# Substitutions in a minibinder against a gastropod Kazal-like protein

Target, a Kazal-like domain-containing protein from Gastropoda: MNRLILLGLAFTAVNCQFDGLFSSFYCSRALDKDCNNYSKHEECGQNGITYRNRCEYTQARCQGTQTDIAHYGPCTAGSHTNNTIPGFDGDQAALDFLCVQLSHETCPSTVDQVCASDNVTYQNLCEYEKQKCTHRDLHIQNSGVCA

Starting binder, 94 residues: MKLEELFKIAEKRADELLEKLDEASEEIERLIGAILVRLHRLQKAVENRKKETDKEREIMEEAVKKLENAETEEELKEIIRLMRKLQFEIEINQ

Modelled complex:
């Protein structure tokens, strides 16, 4: 299904229809990936499962997993929590899709600093976006360094 | 031109690129997909805003222009850089 059909459906159920079709598009592509072709960059889910890489986590989200990532690296004692995150929706699918793309990206060395809500100064927007992939509530506070 | 109209033009051009490059490399397809995803998120981010800035329009006008003839990974990555910059401007002005 292409984007023209998606736009045509906007006439009757705009936000819900777009989110649903967008999730289907994203997950169709994500589930077709062989995650073993991606580098091993383990991430621990709050559900206590160690994912080989972001590709595997994305597939799990598309298959119904309602958990966030607790930290980079494999799960250790105490990694598991009972926290859940909202079910799969268009905005979450879009973020997960971008995070798969970001996992393959080496950020540029360009210095264009931003301060985020965790009070960390990121070298540029690319580095900030990578951090947001494991910290969904992260947002920009200001341009430049943190005070 | 208003951001809403610029987003519609950008989506149309990105969709046309995706259809035209249906058998393109996996990386080019991924980059076009990322552009479409970012356009959708940007549209949602401004949906309920009453004012837009000249800087936001300038960034999006440049992105629309580059989408007209984009063919390479480097060109697509530059469009993604513009969309990151636009997202930053929207977030800082909330």
């Amino acid at each position: 299904m292409n984007r023209l059909i998606l736009l045509g459906l906007a006439f009757t159920a705009v936000n819900c229809q777009f989110d649903g079709l967008f999730s289907s598009f994203y997950c169709s592509r994500a589930l077709d990936k062989d995650c073993n072709n991606y580098s091993k960059h383990e991430e621990c889910g709050q559900n206590g499962i160690t994912y080989r890489n972001r590709c595997e986590y994305t597939q799990a989200r598309c298959q119904g997993t309602q958990t966030d990532i607790a930290h980079y690296g494999p799960c250790t004692a105490g990694s598991h929590t009972n926290n859940t995150i909202p079910g799969f929706d268009g905005d979450q699918a879009a973020l997960d899709f971008l995070c798969v793309q970001l996992s393959h990206e080496t950020c540029p060395s360009t210095v264009d600093q931003v301060c985020a809500s965790d009070n960390v100064t990121y070298q540029n927007l690319c580095e900030y976006e990578k951090q947001k992939c494991t910290h969904r509530d992260l947002h920009i506070q200001n341009s430049g360094v943190c005070a | 031109m208003k951001l809403e109209e610029l987003f519609k033009i950008a989506e149309k051009r990105a969709d046309e690129l995706l259809e035209k490059l249906d058998e393109a490399s996996e990386e080019i397809e991924r980059l076009i997909g990322a552009i479409l995803v970012r356009l959708h998120r940007l549209q949602k981010a401004v949906e309920n805003r009453k004012k837009e800035t000249d800087k936001e329009r300038e960034i999006m006008e440049e992105a629309v222009k580059k989408l007209e003839n984009a063919e390479t990974e480097e060109e697509l990555k530059e469009i993604i850089r513009l969309m990151r910059k636009l997202q930053f401007e929207i977030e800082i002005n909330q």

The binder's second helix lay along target A94, F97, L98 and Q101, and its fourth against target V114, L125, I140 and their neighbours. Target R29, D91, E105 and E129 formed salt bridges. All structures and outcomes here were computed, and none was tested experimentally.

Each candidate was built on and compared with the baseline, the best design so far. Residues are the binder's unless marked as the target's.

## Candidate 1: E29→P and Q87→L

E29 formed a salt bridge with target R29, while Q87 had no lasting contact. Expected affinity was essentially unchanged, and the baseline stood. Neither new residue engaged the target, and R41 lost its bridge to target D91 as the binder moved, suggesting that neither bridge was essential.

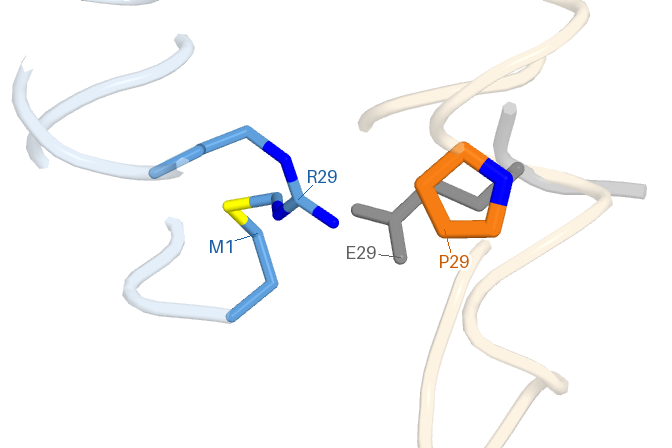
E29→P near target M1 and R29, with the old side chain gray, the new one orange and target residues blue. Each close-up shows one of several predicted models, with close polar atoms joined by dashes; the discussion ignores those that don't recur across predictions.

## Candidate 2: E11→Y and F88→I

E11 was free of the target, whereas F88 covered target V114, L125, I140 and S143. The pair was expected to leave affinity about level and was not kept. Y11 grazed target F11, and the smaller I88 reached only target V114 and L125. After a shift, E91 and I92 met target I140 and S143, perhaps compensating.

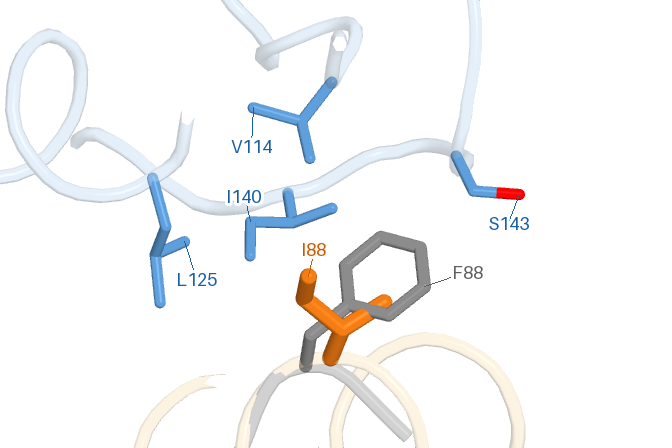
F88→I beside target V114, L125, I140 and S143.

## Candidate 3: K77→Q

K77, in helix 4, had no persistent target contact. Its replacement was expected to enhance affinity and became the baseline. The binder moved, but Q77 showed no firm contact in this comparison either, leaving the gain unexplained.

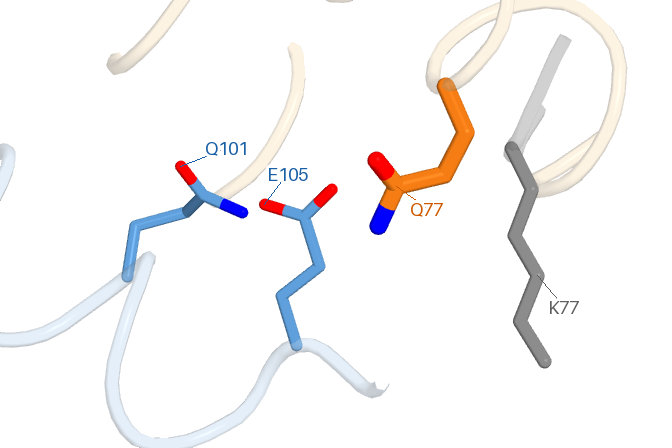
K77→Q near target Q101 and E105.

## Candidate 4: K20→I, R30→S and R84→Q

K20 made no regular contact, and R30 rested on target Q101. R84 bridged target E105 and E129 and lay against target L125 and C126. No appreciable change in affinity was expected, so the baseline remained. I20 stayed clear and S30 skimmed target F97 and Q101. Q84 still met target L125 and hydrogen-bonded to target E129, possibly standing in for the salt bridges.

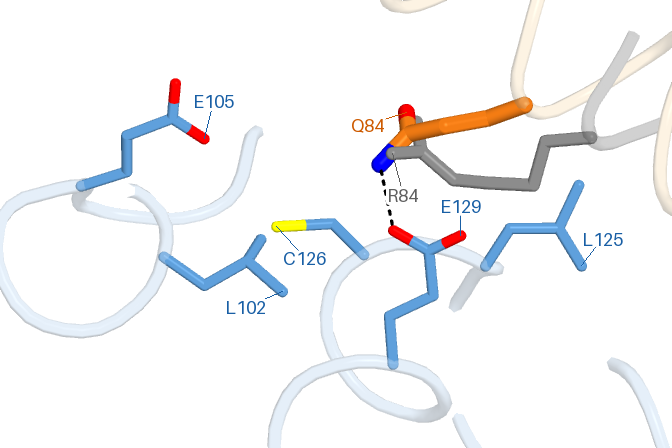
R84→Q among target E105, L125, C126 and E129.

## Candidate 5: G33→E and K85→R

G33 only brushed target F97, as K85 did target L125. Together the substitutions were expected to enhance affinity, and both were carried forward. E33 settled against target F97, R85 remained marginal, and R30 left target Q101. Replacing glycine may have filled a gap and steadied helix 2, though it was not tested alone.

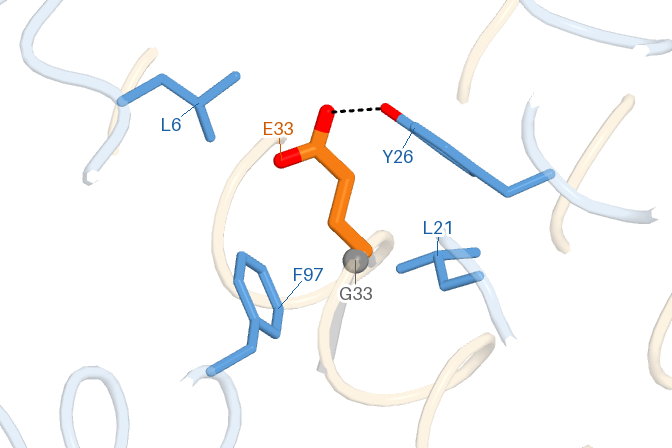
G33→E near target L21, Y26 and F97, with the old binder superimposed on the new pose.

## Candidate 6: E19→D, R38→K and R85→L

E19 had no stable contact in this baseline, and R85 grazed target D112 and L125. R38 lay on target L98 and bridged target E129. The candidate was expected to reduce affinity sharply and was dropped. K38 kept those interactions, while D19 and L85 just reached target R29 and L125, respectively. Such small contact changes did not explain the loss.

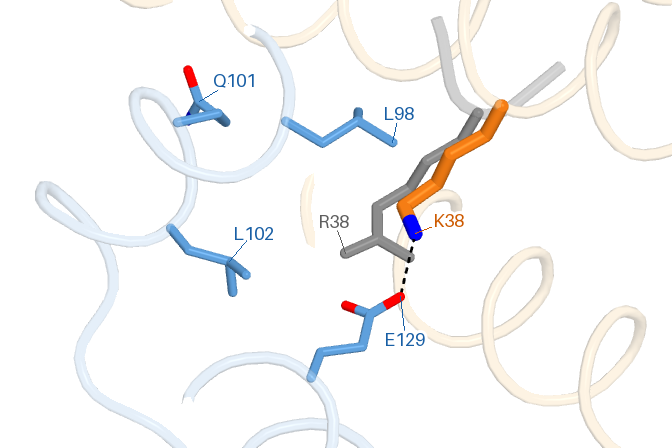
R38→K beside target L98 and E129.

## Candidate 7: R41→K and Q77→K

R41 bridged target D91 and leaned on target A94 and L95; Q77 now lay against target E105. These substitutions were expected to reduce affinity and were discarded. K41 retained the bridge without the hydrophobic contacts, K77 merely brushed target Q101, and E33 left target F97. Restoring K77 undid an earlier gain, so it probably contributed.

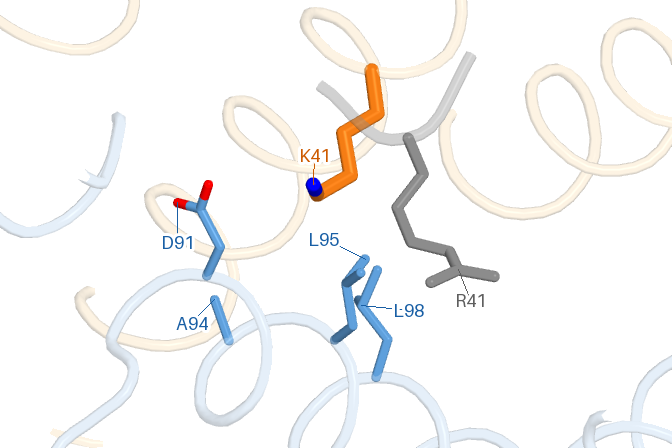
R41→K beside target D91, A94 and L95.

## Candidate 8: L36→A and V37→I

L36 touched target R29, and V37 nestled among target L21, A94, F97 and L98. A large reduction in affinity was expected, and the baseline was retained. A36 only grazed target L21, which I37 no longer met, and R41's bridge to target D91 disappeared. Shrinking one side chain while enlarging its neighbour may have spoiled the helix's fit.

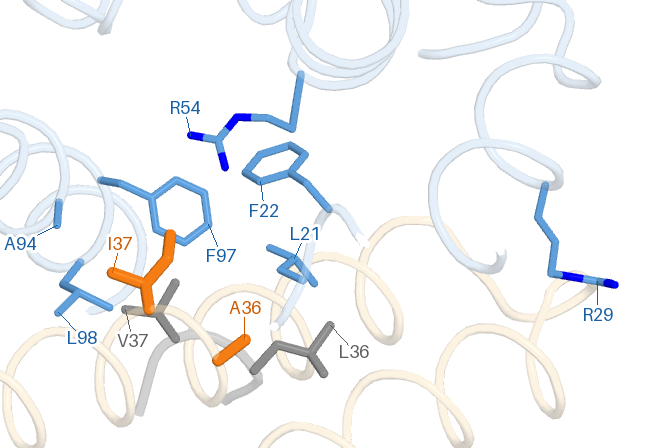
L36→A and V37→I near target L21, R29, A94, F97 and L98.

## Candidate 9: R84→Y and E91→D

R84 paired with target E105 and E129, while E91 skimmed target Y128 and I140. This combination was expected to reduce affinity greatly and was set aside. No reliable binding arrangement emerged. Tyrosine may suit this acidic patch less well than the flexible arginine or glutamine, but D91 could also have been responsible.

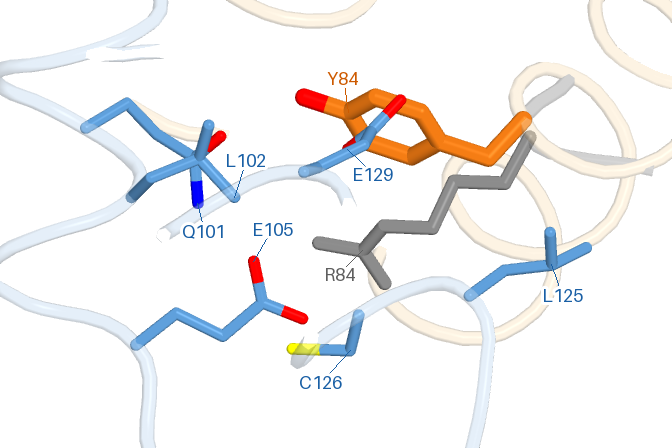
R84→Y near target E105, L125 and E129, with the variant overlaid on the earlier pose.

## Candidate 10: R38→V and R84→L

Both arginines bridged target E129, with R38 also against target L98 and R84 paired with target E105. Expected affinity fell steeply, and neither substitution was kept. The binder could not be placed with confidence. Hydrophobic replacements plausibly left the target's carboxylates without polar partners.

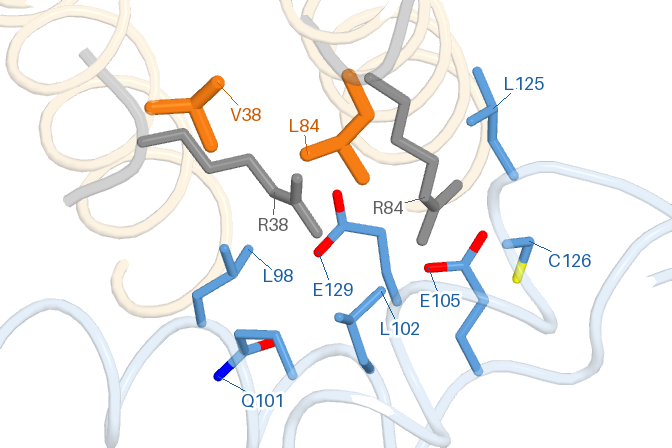
R38→V and R84→L near target L98, E105 and E129.

## Candidate 11: E29→W and R41→L

E29 no longer had a regular partner, and R41 met target D91, A94 and L95. The pair was expected to enhance affinity and formed the new baseline. In a shifted arrangement, W29 lay against target Y38, L41 against target A94 and L98, and E11 bridged target R29. Aromatic and aliphatic packing may together have outweighed the lost bridge to target D91.

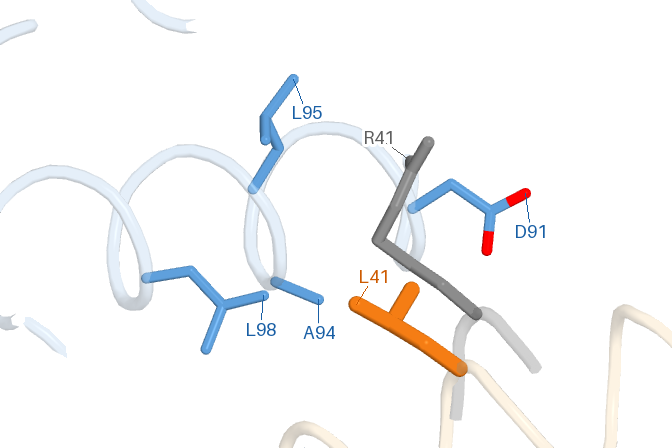
R41→L beside target D91, A94, L95 and L98.

## Candidate 12: F7→K, E26→Q and L39→Y

F7 and L39 had no sustained target contact, and E26 brushed target H41. This set was expected to enhance affinity and was adopted. Q26 lay against target H41 and hydrogen-bonded to the backbone of target R54; K7 grazed target S23, and Y39 stayed clear. A14 and L18 met target Y26, while E11 exchanged target R29 for a hydrogen bond to target S23. Glutamine can donate hydrogen bonds where glutamate normally cannot, which may have helped, but no substitution was isolated.

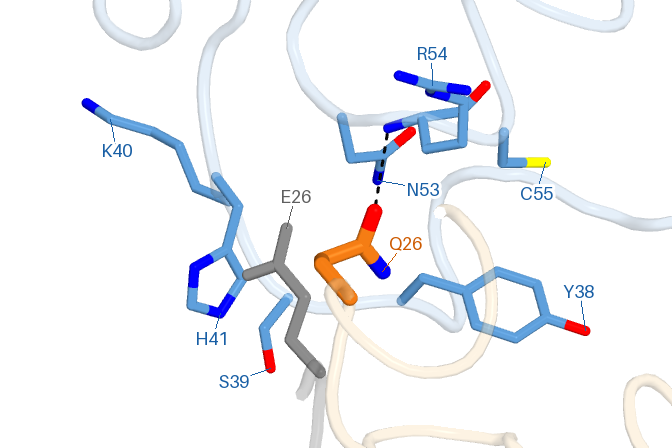
E26→Q near target Y38, H41 and R54.

## Candidate 13: K51→A

K51 sat in a loop away from the target. Alanine there was expected to reduce affinity markedly and was rejected. A51 made no contact either, yet E11, E19 and E33 lost target S23, K33 and F22, respectively, while helix 4 gained contacts. The effect was presumably indirect, and its cause remained unclear.

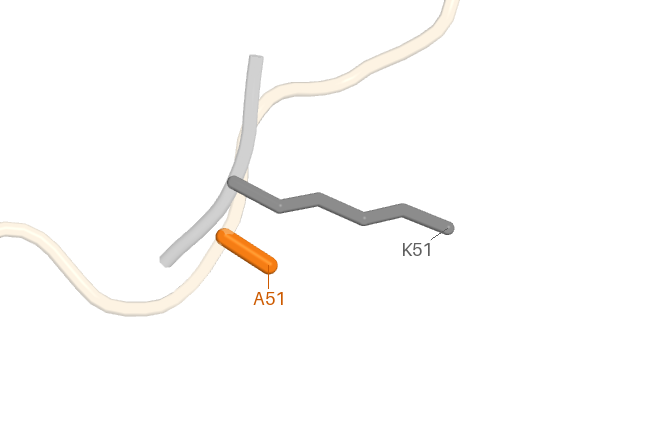
K51→A, with no target residue close enough to draw.

## Candidate 14: L36→A

L36 now rested against target Y26. Shortening it was expected to reduce affinity severely, so leucine stayed. The complex had no dependable arrangement, suggesting that leucine's bulk helped seat helix 2 against the target's ring.

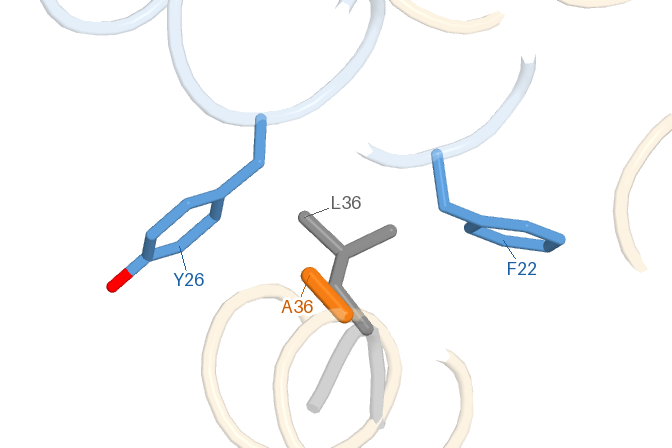
L36→A beside target F22 and Y26.

## Candidate 15: L21→N and R30→L

L21, in a loop, touched target Y38. R30 bridged target E43 and lay along target Y72 and R54, despite the latter's like charge. A major reduction in affinity was expected, and the baseline held. The binder's placement was uncertain; losing either the hydrophobic contact or the salt bridge could have contributed.

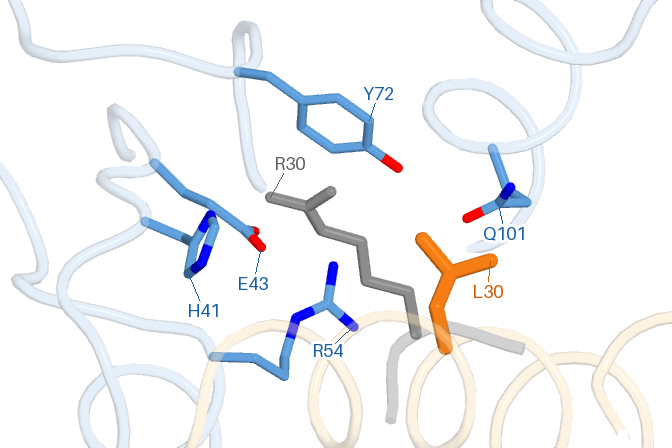
R30→L near target E43, R54 and Y72, with the variant overlaid on the earlier pose.

## Candidate 16: R30→L, L36→A and Q43→V

R30 met target E43, R54 and Y72, L36 met target Y26, and Q43 had no lasting partner. The three were expected to reduce affinity and were not retained. The binder moved, putting L30 against target V100, Q101 and H104, with A36 and V43 unengaged and several helix 1 contacts lost. L30's new contacts may explain why the loss was milder than with L36→A alone.

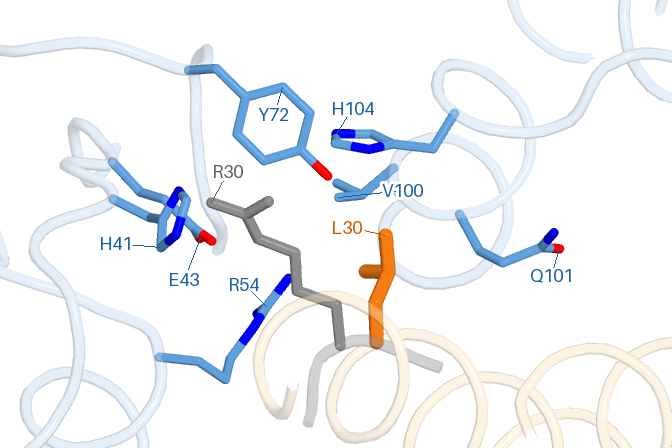
R30→L among target E43, R54, Y72, V100, Q101 and H104.

## Candidate 17: L18→Y and L41→R

L18 lay against target Y26, its backbone hydrogen-bonded to target Y38. L41 covered target A94, L95 and L98. The candidate was expected to reduce affinity substantially and was dropped. No trustworthy arrangement was found. Arginine had been accommodated at 41 earlier, which pointed tentatively to Y18.

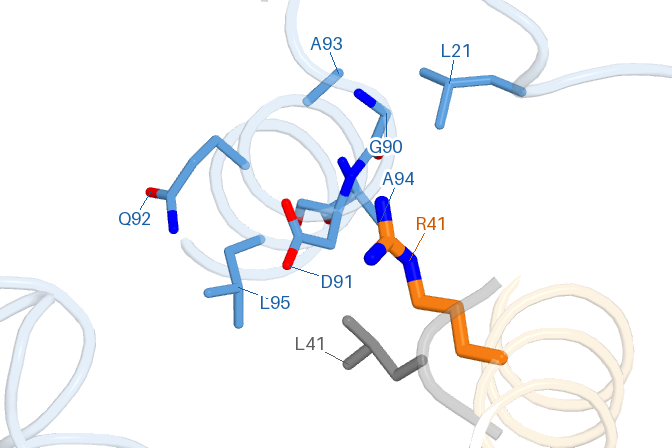
L41→R near target D91, A94 and L95, with the variant overlaid on the earlier pose.

## Candidate 18: L18→Y

Here only L18, beside target Y26 and Y38, was replaced. The substitution was expected to reduce affinity greatly, leaving the baseline in place. Placement was again unreliable, perhaps because tyrosine crowded the target's rings. It could thus account for the previous result without L41→R.

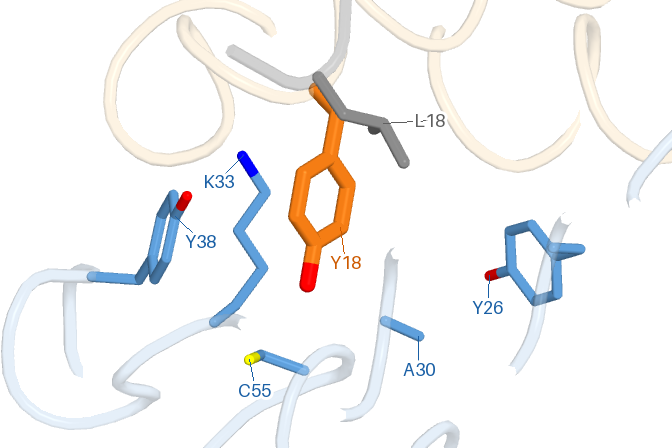
L18→Y near target Y26, K33 and Y38.

## Final design and the target's preferences

Candidate 12 was the best overall: MKLEELKKIAEKRADELLEKLDEASQEIWRLIEAILVRYHLLQKAVENRKKETDKEREIMEEAVKKLENAETEEELQEIIRLMRRLQFEIEINQ

It carried F7→K, E26→Q, E29→W, G33→E, L39→Y, R41→L, K77→Q and K85→R. Its interface was modelled confidently, and its predicted affinity was far above that of the starting binder.

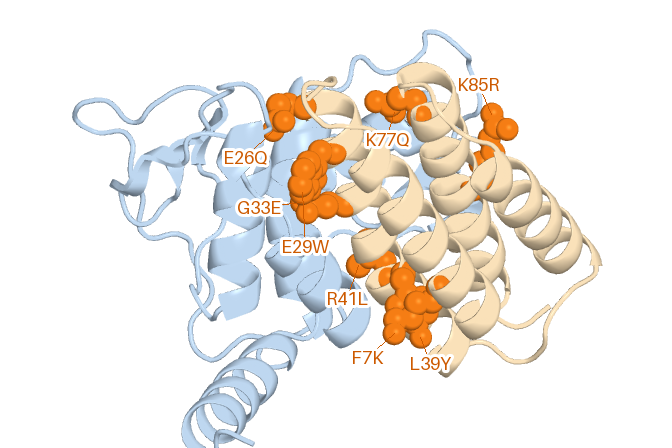
The final complex, with the target pale blue, the binder pale orange and side chains that differ from the start as orange spheres.

The predictions favor hydrophobic side chains of fitting size: leucine at 18 and 36 against target Y26, tryptophan at 29 against target Y38, and V37 and L41 on the patch around target A94 and L98. Position 88 covered target V114 and L125 with phenylalanine or, in one combination, isoleucine.

They also favor complementary polar groups. Q26 hydrogen-bonded to the target backbone, R30 paired with target E43, and E33 bridged target R54 while hydrogen-bonding to target Y26 and T58. E19 faced target R29 and K33, and R38 and R84 faced target E129, with glutamine tolerated at 84 in one combination.

The clearest substitutions to avoid, each predicted to weaken binding on its own, are L18→Y, L36→A and the remote K51→A. The predictions also disfavor leucine at 30 and leucine or tyrosine at 84, although those were tried only alongside other substitutions.